# Fitting a nanobody to a Tdi1 immunity protein domain

The surface this nanobody covered ran from a patch of loops and short strands, across a helical face mixing greasy and acidic side chains, to the tail of the chain. It belongs to a T6SS immunity protein Tdi1 C-terminal domain-containing protein from Blastocatellia.

Target sequence: MPLDRRLVVSSADLSEVRSALDSWSWLLRDDEWNPLMVSASGDVFLAHESGEIFRLDTGFGNLTRIAGTIAEFETLLENTEQAEDLLLTPVIEELLNSGRSLAPGQCFGFTILPVFREGSYAAANRFPLSALEHVRVTGEIHAQIQGIEDGQQIRLSVVE

Starting nanobody: QVQLVESGGGLVQAGGSLRLSCTASGYISRIYQMAWYRQAPGKERELVAAINYLGGPIYADSVKGRFTISRDNTKNTVSLQMDSLKPEDTAVYYCNALGLGRRGGPLQFFWGQGTQVTVSS

Backbone model:
Amino acid sequence: MPLDRRLVVSSADLSEVRSALDSWSWLLRDDEWNPLMVSASGDVFLAHESGEIFRLDTGFGNLTRIAGTIAEFETLLENTEQAEDLLLTPVIEELLNSGRSLAPGQCFGFTILPVFREGSYAAANRFPLSALEHVRVTGEIHAQIQGIEDGQQIRLSVVE
Amino acid sequence: QVQLVESGGGLVQAGGSLRLSCTASGYISRIYQMAWYRQAPGKERELVAAINYLGGPIYADSVKGRFTISRDNTKNTVSLQMDSLKPEDTAVYYCNALGLGRRGGPLQFFWGQGTQVTVSS
Repeated sequence: MPLDRRLVVSSADLSEVRSALDSWSWLLRDDEWNPLMVSASGDVFLAHESGEIFRLDTGFGNLTRIAGTIAEFETLLENTEQAEDLLLTPVIEELLNSGRSLAPGQCFGFTILPVFREGSYAAANRFPLSALEHVRVTGEIHAQIQGIEDGQQIRLSVVE
Repeated sequence: QVQLVESGGGLVQAGGSLRLSCTASGYISRIYQMAWYRQAPGKERELVAAINYLGGPIYADSVKGRFTISRDNTKNTVSLQMDSLKPEDTAVYYCNALGLGRRGGPLQFFWGQGTQVTVSS
């Protein structure tokens, strides 16, 4: 099944995405990473120098190994159920069906990052915005809160 | 250092309107989101509305269609237009911001002191 183009940020300049990933250097470290695509949900799919494919979850600020090769990754995207999990298809379709749309270079970013108490991945917490700014800003925020365990939501203390 | 200052609270009859405003005094180097919370007596503080740096809003279900959040990035000001007010909206309303303090860090939530909104039947 061909990948629905509405699930991927259109007209994304991958060299600019690589530059935006500077805010994620605390996670990406010294390895060589090549961005492959940015999903409409604001995640970045990356090829590691080893050939493995990872998803950068901009909501919780972590990397997940998705495939051992780019060919395997392409096969995963052709499987409807696996692509839906990787790209959050039900959420994106809910947004599109409600009349929201993405201009070139936009993704459905978060009003409140999912790592925070009132945040979520749900459609109600999504807004069209520049994918480059989304990648850059989420990396900046997550850099400040490094060390958060996967799946936990954070409530920061009231500032004194 | 940094203070968030709310204004616009008061007493209003049911069905009326109020506009709350919140401005940051002092230095905040970067604001990623601003929000309004409220707390009624005996209840937990709850999110009313939030708006991110790029203008994306979210609302609690109980206020959708009645309240509108907006922000003016040039003045570091967030506002909450509250229409069709109900007695159930009676609470202390708190301004909140997520941002970087002096010298680009650390990441903090900043809170105002609160403003009372009372809706009479």

Every structure here was modeled, and every binding outcome was predicted from those models rather than measured. Each trial applied one or more swaps to the current lead, the best design up to that point. Residues are numbered sequentially along each chain, not by an antibody scheme.

## Trial 1: L98R + L100Y + Q108D + F110V

These CDR3 swaps made predicted affinity far lower. In the starting nanobody, Leu98 had rested on target Phe116, Leu100 on target Gln144, and both Gln108 and Phe110 on target Val159. The variant could not be placed reliably. Putting a charged arginine against an aromatic patch may have hurt, but no swap could be singled out.

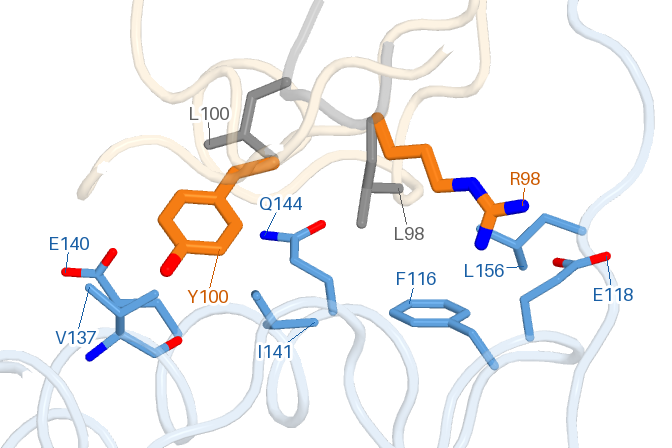
L100Y and L98R laid onto the earlier pose, with old side chains gray, new ones orange and target residues, including Phe116 and Gln144, blue. Throughout, dashed lines are the polar contacts of just the one model drawn; the discussion ignores those that don't recur across predictions.

## Trial 2: F109D

Predicted affinity was lower with F109D in CDR3. Binder Phe109 had leaned on target Leu156 and shared a backbone hydrogen bond with target Val159. The aspartate instead bonded to the backbone of target Ser157, and binder Tyr32 lost its bond to target Glu140. A small, charged group was probably a poor replacement for hydrophobic packing.

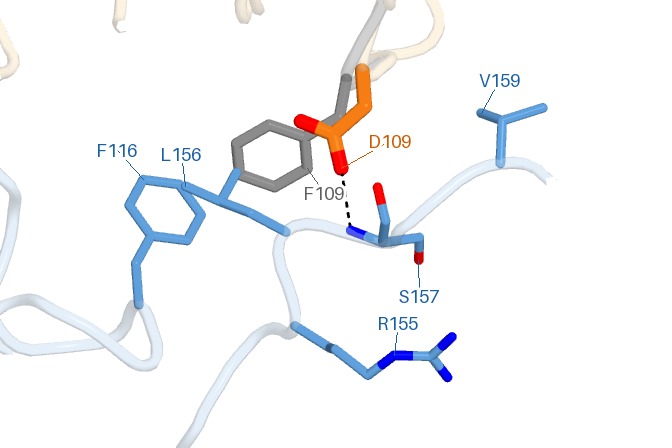
F109D beside target Leu156, Ser157 and Val159.

## Trial 3: G56Y

G56Y, in CDR2, gave far lower predicted affinity. The glycine's backbone had hydrogen-bonded to target Thr111, and with tyrosine no dependable binding arrangement emerged. Glycine fits tight spaces and unusual backbone angles, either of which may have mattered here.

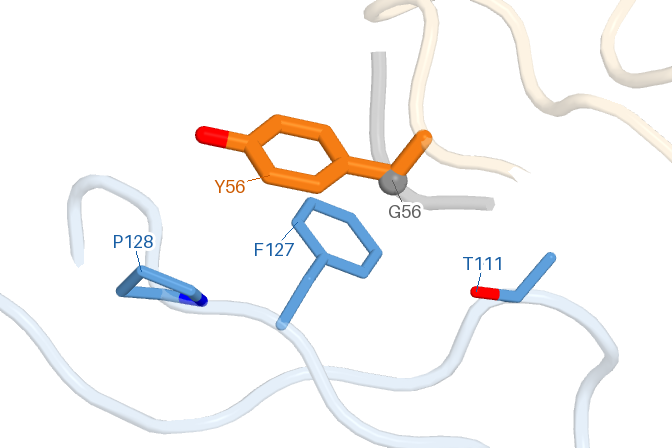
G56Y near target Thr111, Phe127 and Pro128.

## Trial 4: F110E

With F110E in CDR3, predicted affinity was about the same. Binder Phe110 had lain against target Val159, whereas the glutamate found no lasting partner. That contact apparently contributed little. The starting design remained the current lead.

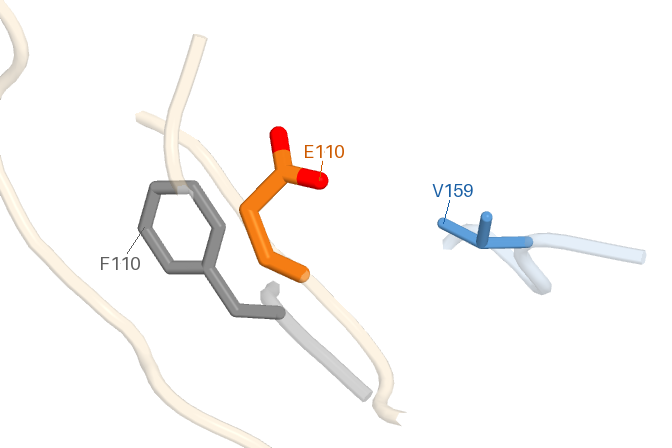
The binder's F110E swap next to target Val159.

## Trial 5: Q33V + A50N + N52L + Q108M

Predicted affinity fell sharply with this set, spread across all three CDRs. Binder Gln33 had grazed target Thr111 and Ile112, Ala50 had sat against target Ile112, and Gln108 against target Val159. Binder Asn52 had hydrogen-bonded to the backbone of target Phe110, which a leucine side chain cannot do. That loss is a plausible cause, though the swaps came together and the variant's placement was uncertain.

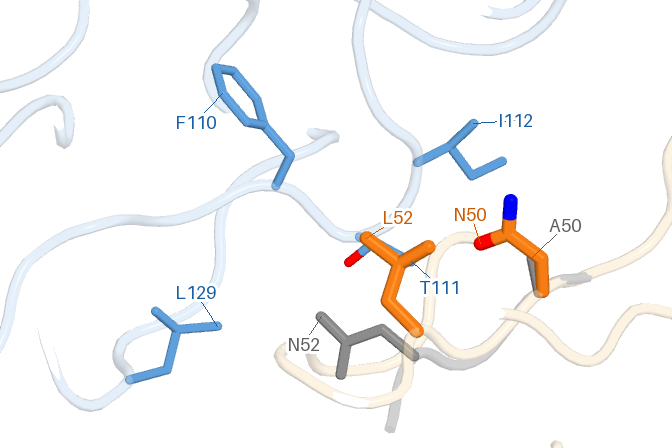
N52L and A50N laid onto the earlier pose, by target Phe110, Thr111 and Ile112.

## Trial 6: Y32M

The CDR1 swap Y32M left predicted affinity far lower. The tyrosine had covered Val137 and Ile141 on the target helix while hydrogen-bonding to target Glu140. Methionine yielded no trustworthy complex, suggesting that a flexible, greasy chain could not stand in for a ring with a hydroxyl.

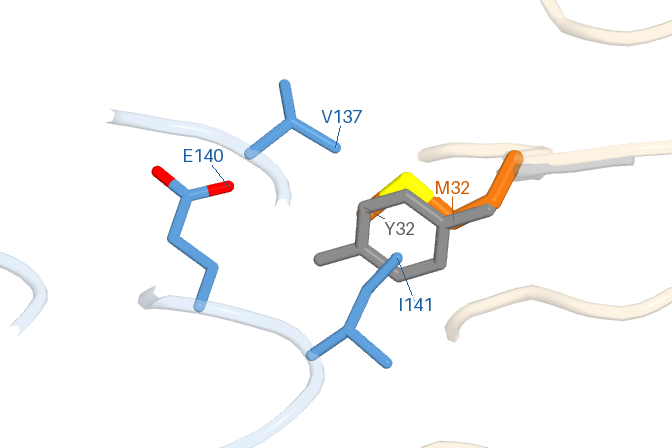
Y32M with target Val137, Glu140 and Ile141.

## Trial 7: Q108W

Predicted affinity was higher with Q108W in CDR3, and this variant became the current lead. The glutamine had touched target Val159, yet the tryptophan held no consistent contact at this stage. Elsewhere, binder Leu54 gained packing with target Phe127, and binder Phe109 with target Ile154. The benefit may therefore have been indirect, through how the loops settled.

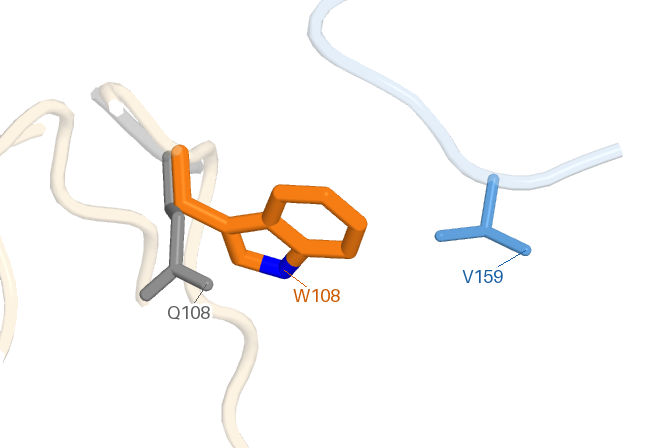
Q108W shown with target Val159.

## Trial 8: I58P + L98F + L100F + F109Y

Together, these swaps produced much lower predicted affinity. In CDR2, Ile58 had nestled among target Thr111, Ile112, Ala124 and Asn125. In CDR3, Leu98 and Phe109 had shared target Phe116, while Leu100 met target Gln144. Proline may have distorted the backbone, or the bulkier side chains may have crowded the interface, but without a reliable complex the cause stayed open.

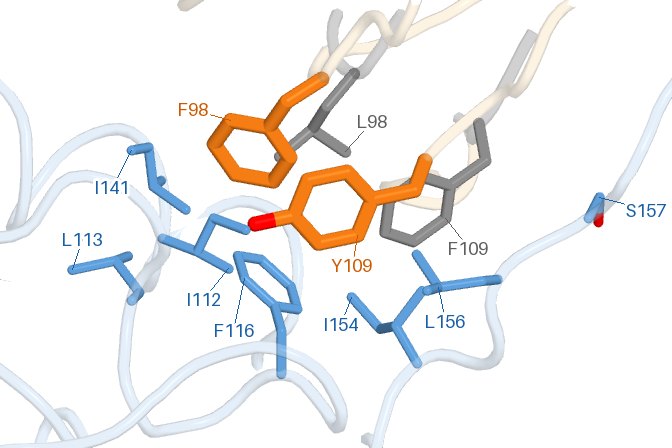
F109Y and L98F around target Phe116, Ile154 and Leu156.

## Trial 9: L54A

L54A in CDR2 raised predicted affinity and was carried forward. Alanine kept the leucine's contacts with target Phe127 and Leu129. Binder Pro57 gained packing with target Phe127, and the backbone of binder Leu107 bonded to target Gln144. Meanwhile, binder Tyr37 and Asn52 lost packing with target Glu118 and Phe127, respectively. The smaller side chain perhaps let the loop seat more comfortably.

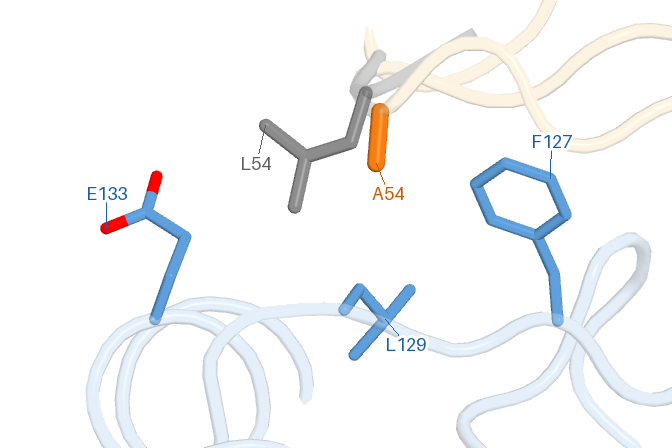
L54A alongside target Phe127, Leu129 and Glu133.

## Trial 10: R30G

Predicted affinity dropped with R30G in CDR1. The arginine had formed salt bridges with target Glu133 and Glu140, and glycine kept no stable contact. Hydrogen bonds from binder Tyr32 to target Glu140 and from binder Gly104 to target Gln144 also vanished. New packing, including binder Leu107 against target Ile145 and Ile148, apparently could not make up for these losses.

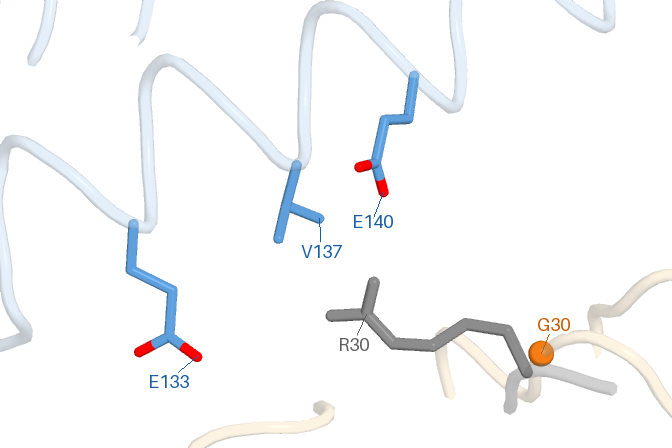
R30G near target Glu133, Val137 and Glu140.

## Trial 11: R30K + Y32M + N52F + Y53M

This CDR1 and CDR2 combination had far lower predicted affinity. Binder Arg30, Tyr32 and Tyr53 had all engaged the target helix, and binder Asn52 had bonded to the backbone of target Phe110. The model found no convincing fit for the variant. Y32M had been very damaging alone and might explain the result, so little could be learned about its companions.

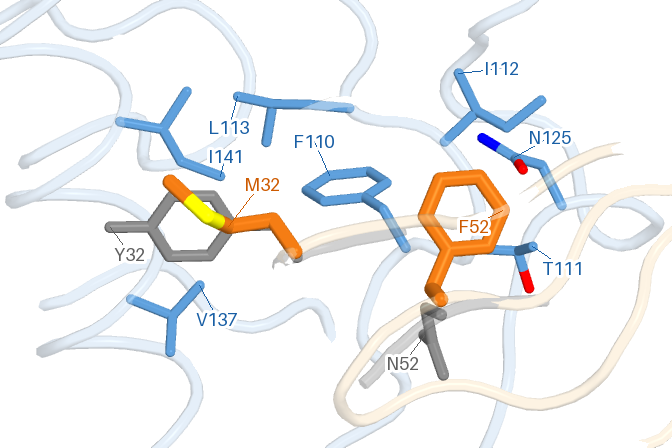
Y32M and N52F laid onto the earlier pose, with target Phe110, Thr111, Val137 and Ile141.

## Trial 12: I51V + I58L + P106K + L107W

Predicted affinity was higher with these CDR2 and CDR3 swaps, and all four entered the current lead. Binder Leu107 had rested against target Gln144. Tryptophan kept the backbone hydrogen bond to that residue and reached the target's hydrophobic Val137 and Ile141. Binder Leu58 retained the isoleucine's partners and added target Ala124, while binder Val51 and Lys106, like their predecessors, only skimmed the surface.

Binder Tyr32 moved its hydrogen bond from target Glu140 to the backbone of target Phe110 and picked up target Leu113. Binder Tyr37 regained packing with target Glu118, while Leu100 and Gly104 lost contacts with target Gln144. Fuller coverage of the helix by tryptophan is an appealing explanation, but no variant isolated it.

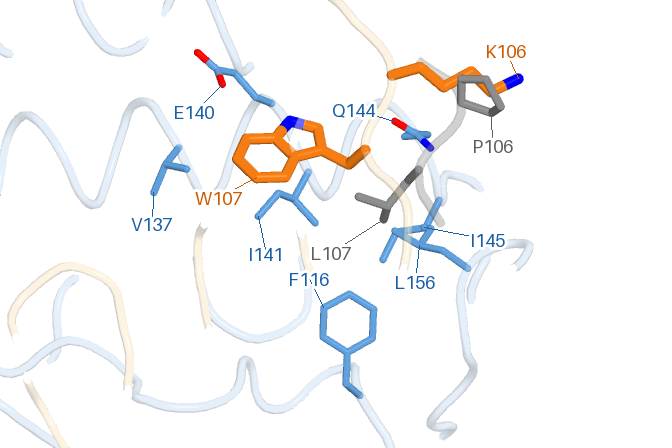
L107W and P106K by target Val137, Ile141 and Gln144.

## Trial 13: G105F

G105F in CDR3 left predicted affinity essentially unchanged and was not kept. The glycine had only brushed target Gln144, and phenylalanine made no persistent contact. A hydrophobic ring presumably adds little when it has no surface to cover.

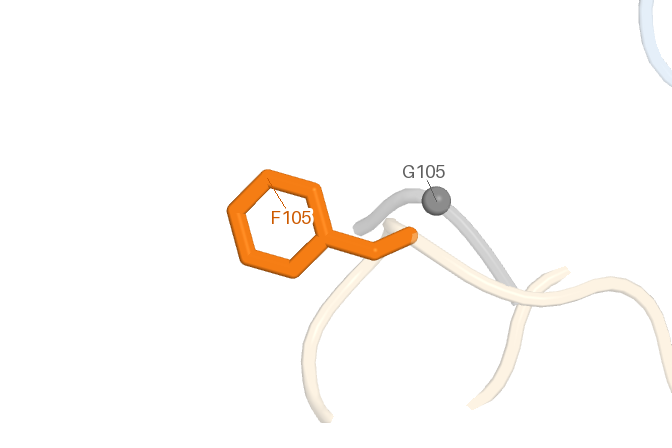
G105F, with no target residue close enough to be drawn.

## Trial 14: Y53R + G55D + F109H + F110W

Predicted affinity was much lower after these swaps. In CDR2, Tyr53 had lain against target Leu129 and Glu133, with Gly55 just reaching target Phe127. In CDR3, Phe109 had contacted target Phe116 and Leu156, while binder Phe110 had no regular partner. The variant's position on the target was unresolved. Making binder position 109 more polar may have contributed, as with F109D, but the other swaps could not be ruled out.

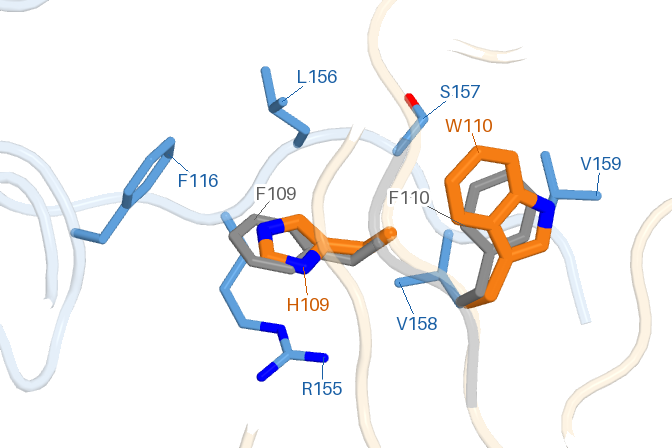
F109H and F110W laid onto the earlier pose, near target Phe116, Leu156 and Val159.

## Trial 15: Q33Y

With Q33Y in CDR1, predicted affinity held roughly level. Glutamine and tyrosine both pressed against target Ile112, so the ring seemed to offer nothing new. The current lead kept its glutamine.

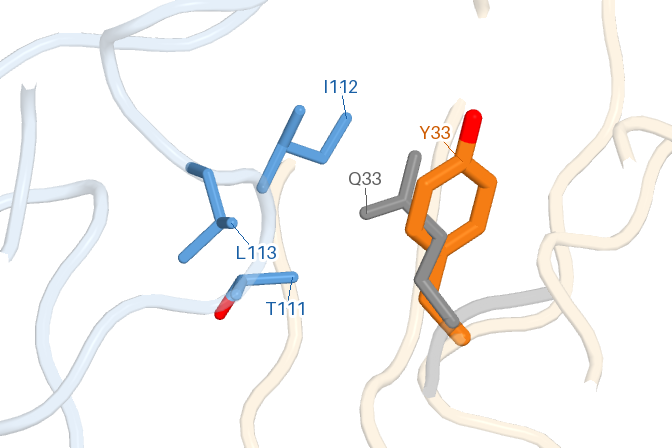
Q33Y beside target Thr111, Ile112 and Leu113.

## The resulting nanobody

The best design came from trial 12 and carried I51V + L54A + I58L + P106K + L107W + Q108W. Its predicted affinity was far higher than the starting nanobody's, and its interface was modeled with confidence.

Final sequence: QVQLVESGGGLVQAGGSLRLSCTASGYISRIYQMAWYRQAPGKERELVAAVNYAGGPLYADSVKGRFTISRDNTKNTVSLQMDSLKPEDTAVYYCNALGLGRRGGKWWFFWGQGTQVTVSS

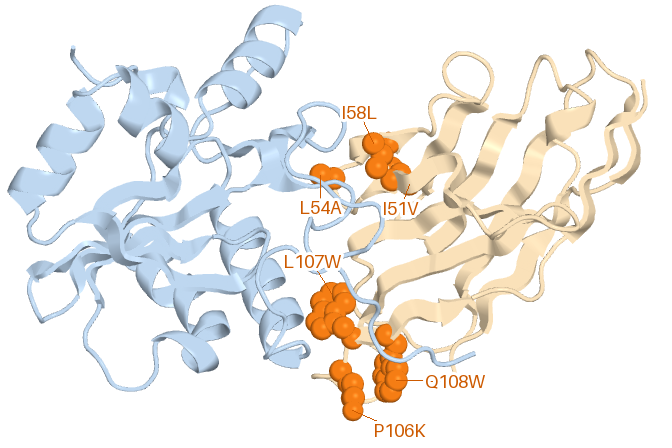
The whole final complex, with the target pale blue, the binder pale orange and side chains that differ from the start as orange spheres.

## What this target wants from a binder

At the helix, the predictions favor aromatic cover with a positive charge alongside. Binder Tyr32 and Trp107 lay over target Val137 and Ile141, while binder Arg30 paired with target Glu140. The evidence for Tyr32 and Arg30 was the most direct, since replacing either alone lowered predicted affinity.

Around target Thr111, Ile112 and Phe127, they favor a close-fitting CDR2, with glycine at 56 and a small alanine at 54. An aliphatic side chain at binder position 58 and the hydrogen-bonding Asn52 also sat well there, though neither was tested alone. In the framework, the unchanged Tyr37 bonded to target Glu118.

Toward target Phe116 and the tail, they favor hydrophobic CDR3 residues: Phe109, probably Leu98, and Trp108, which met target Ser157 and Val158 in the final model.

The predictions argue against a bulky residue at binder position 56, an acid at 109, or giving up the tyrosine at 32 or the charge at 30. Extra rings at 33 and 105 brought no predicted gain, so bulk seems worth adding only where it improves the fit.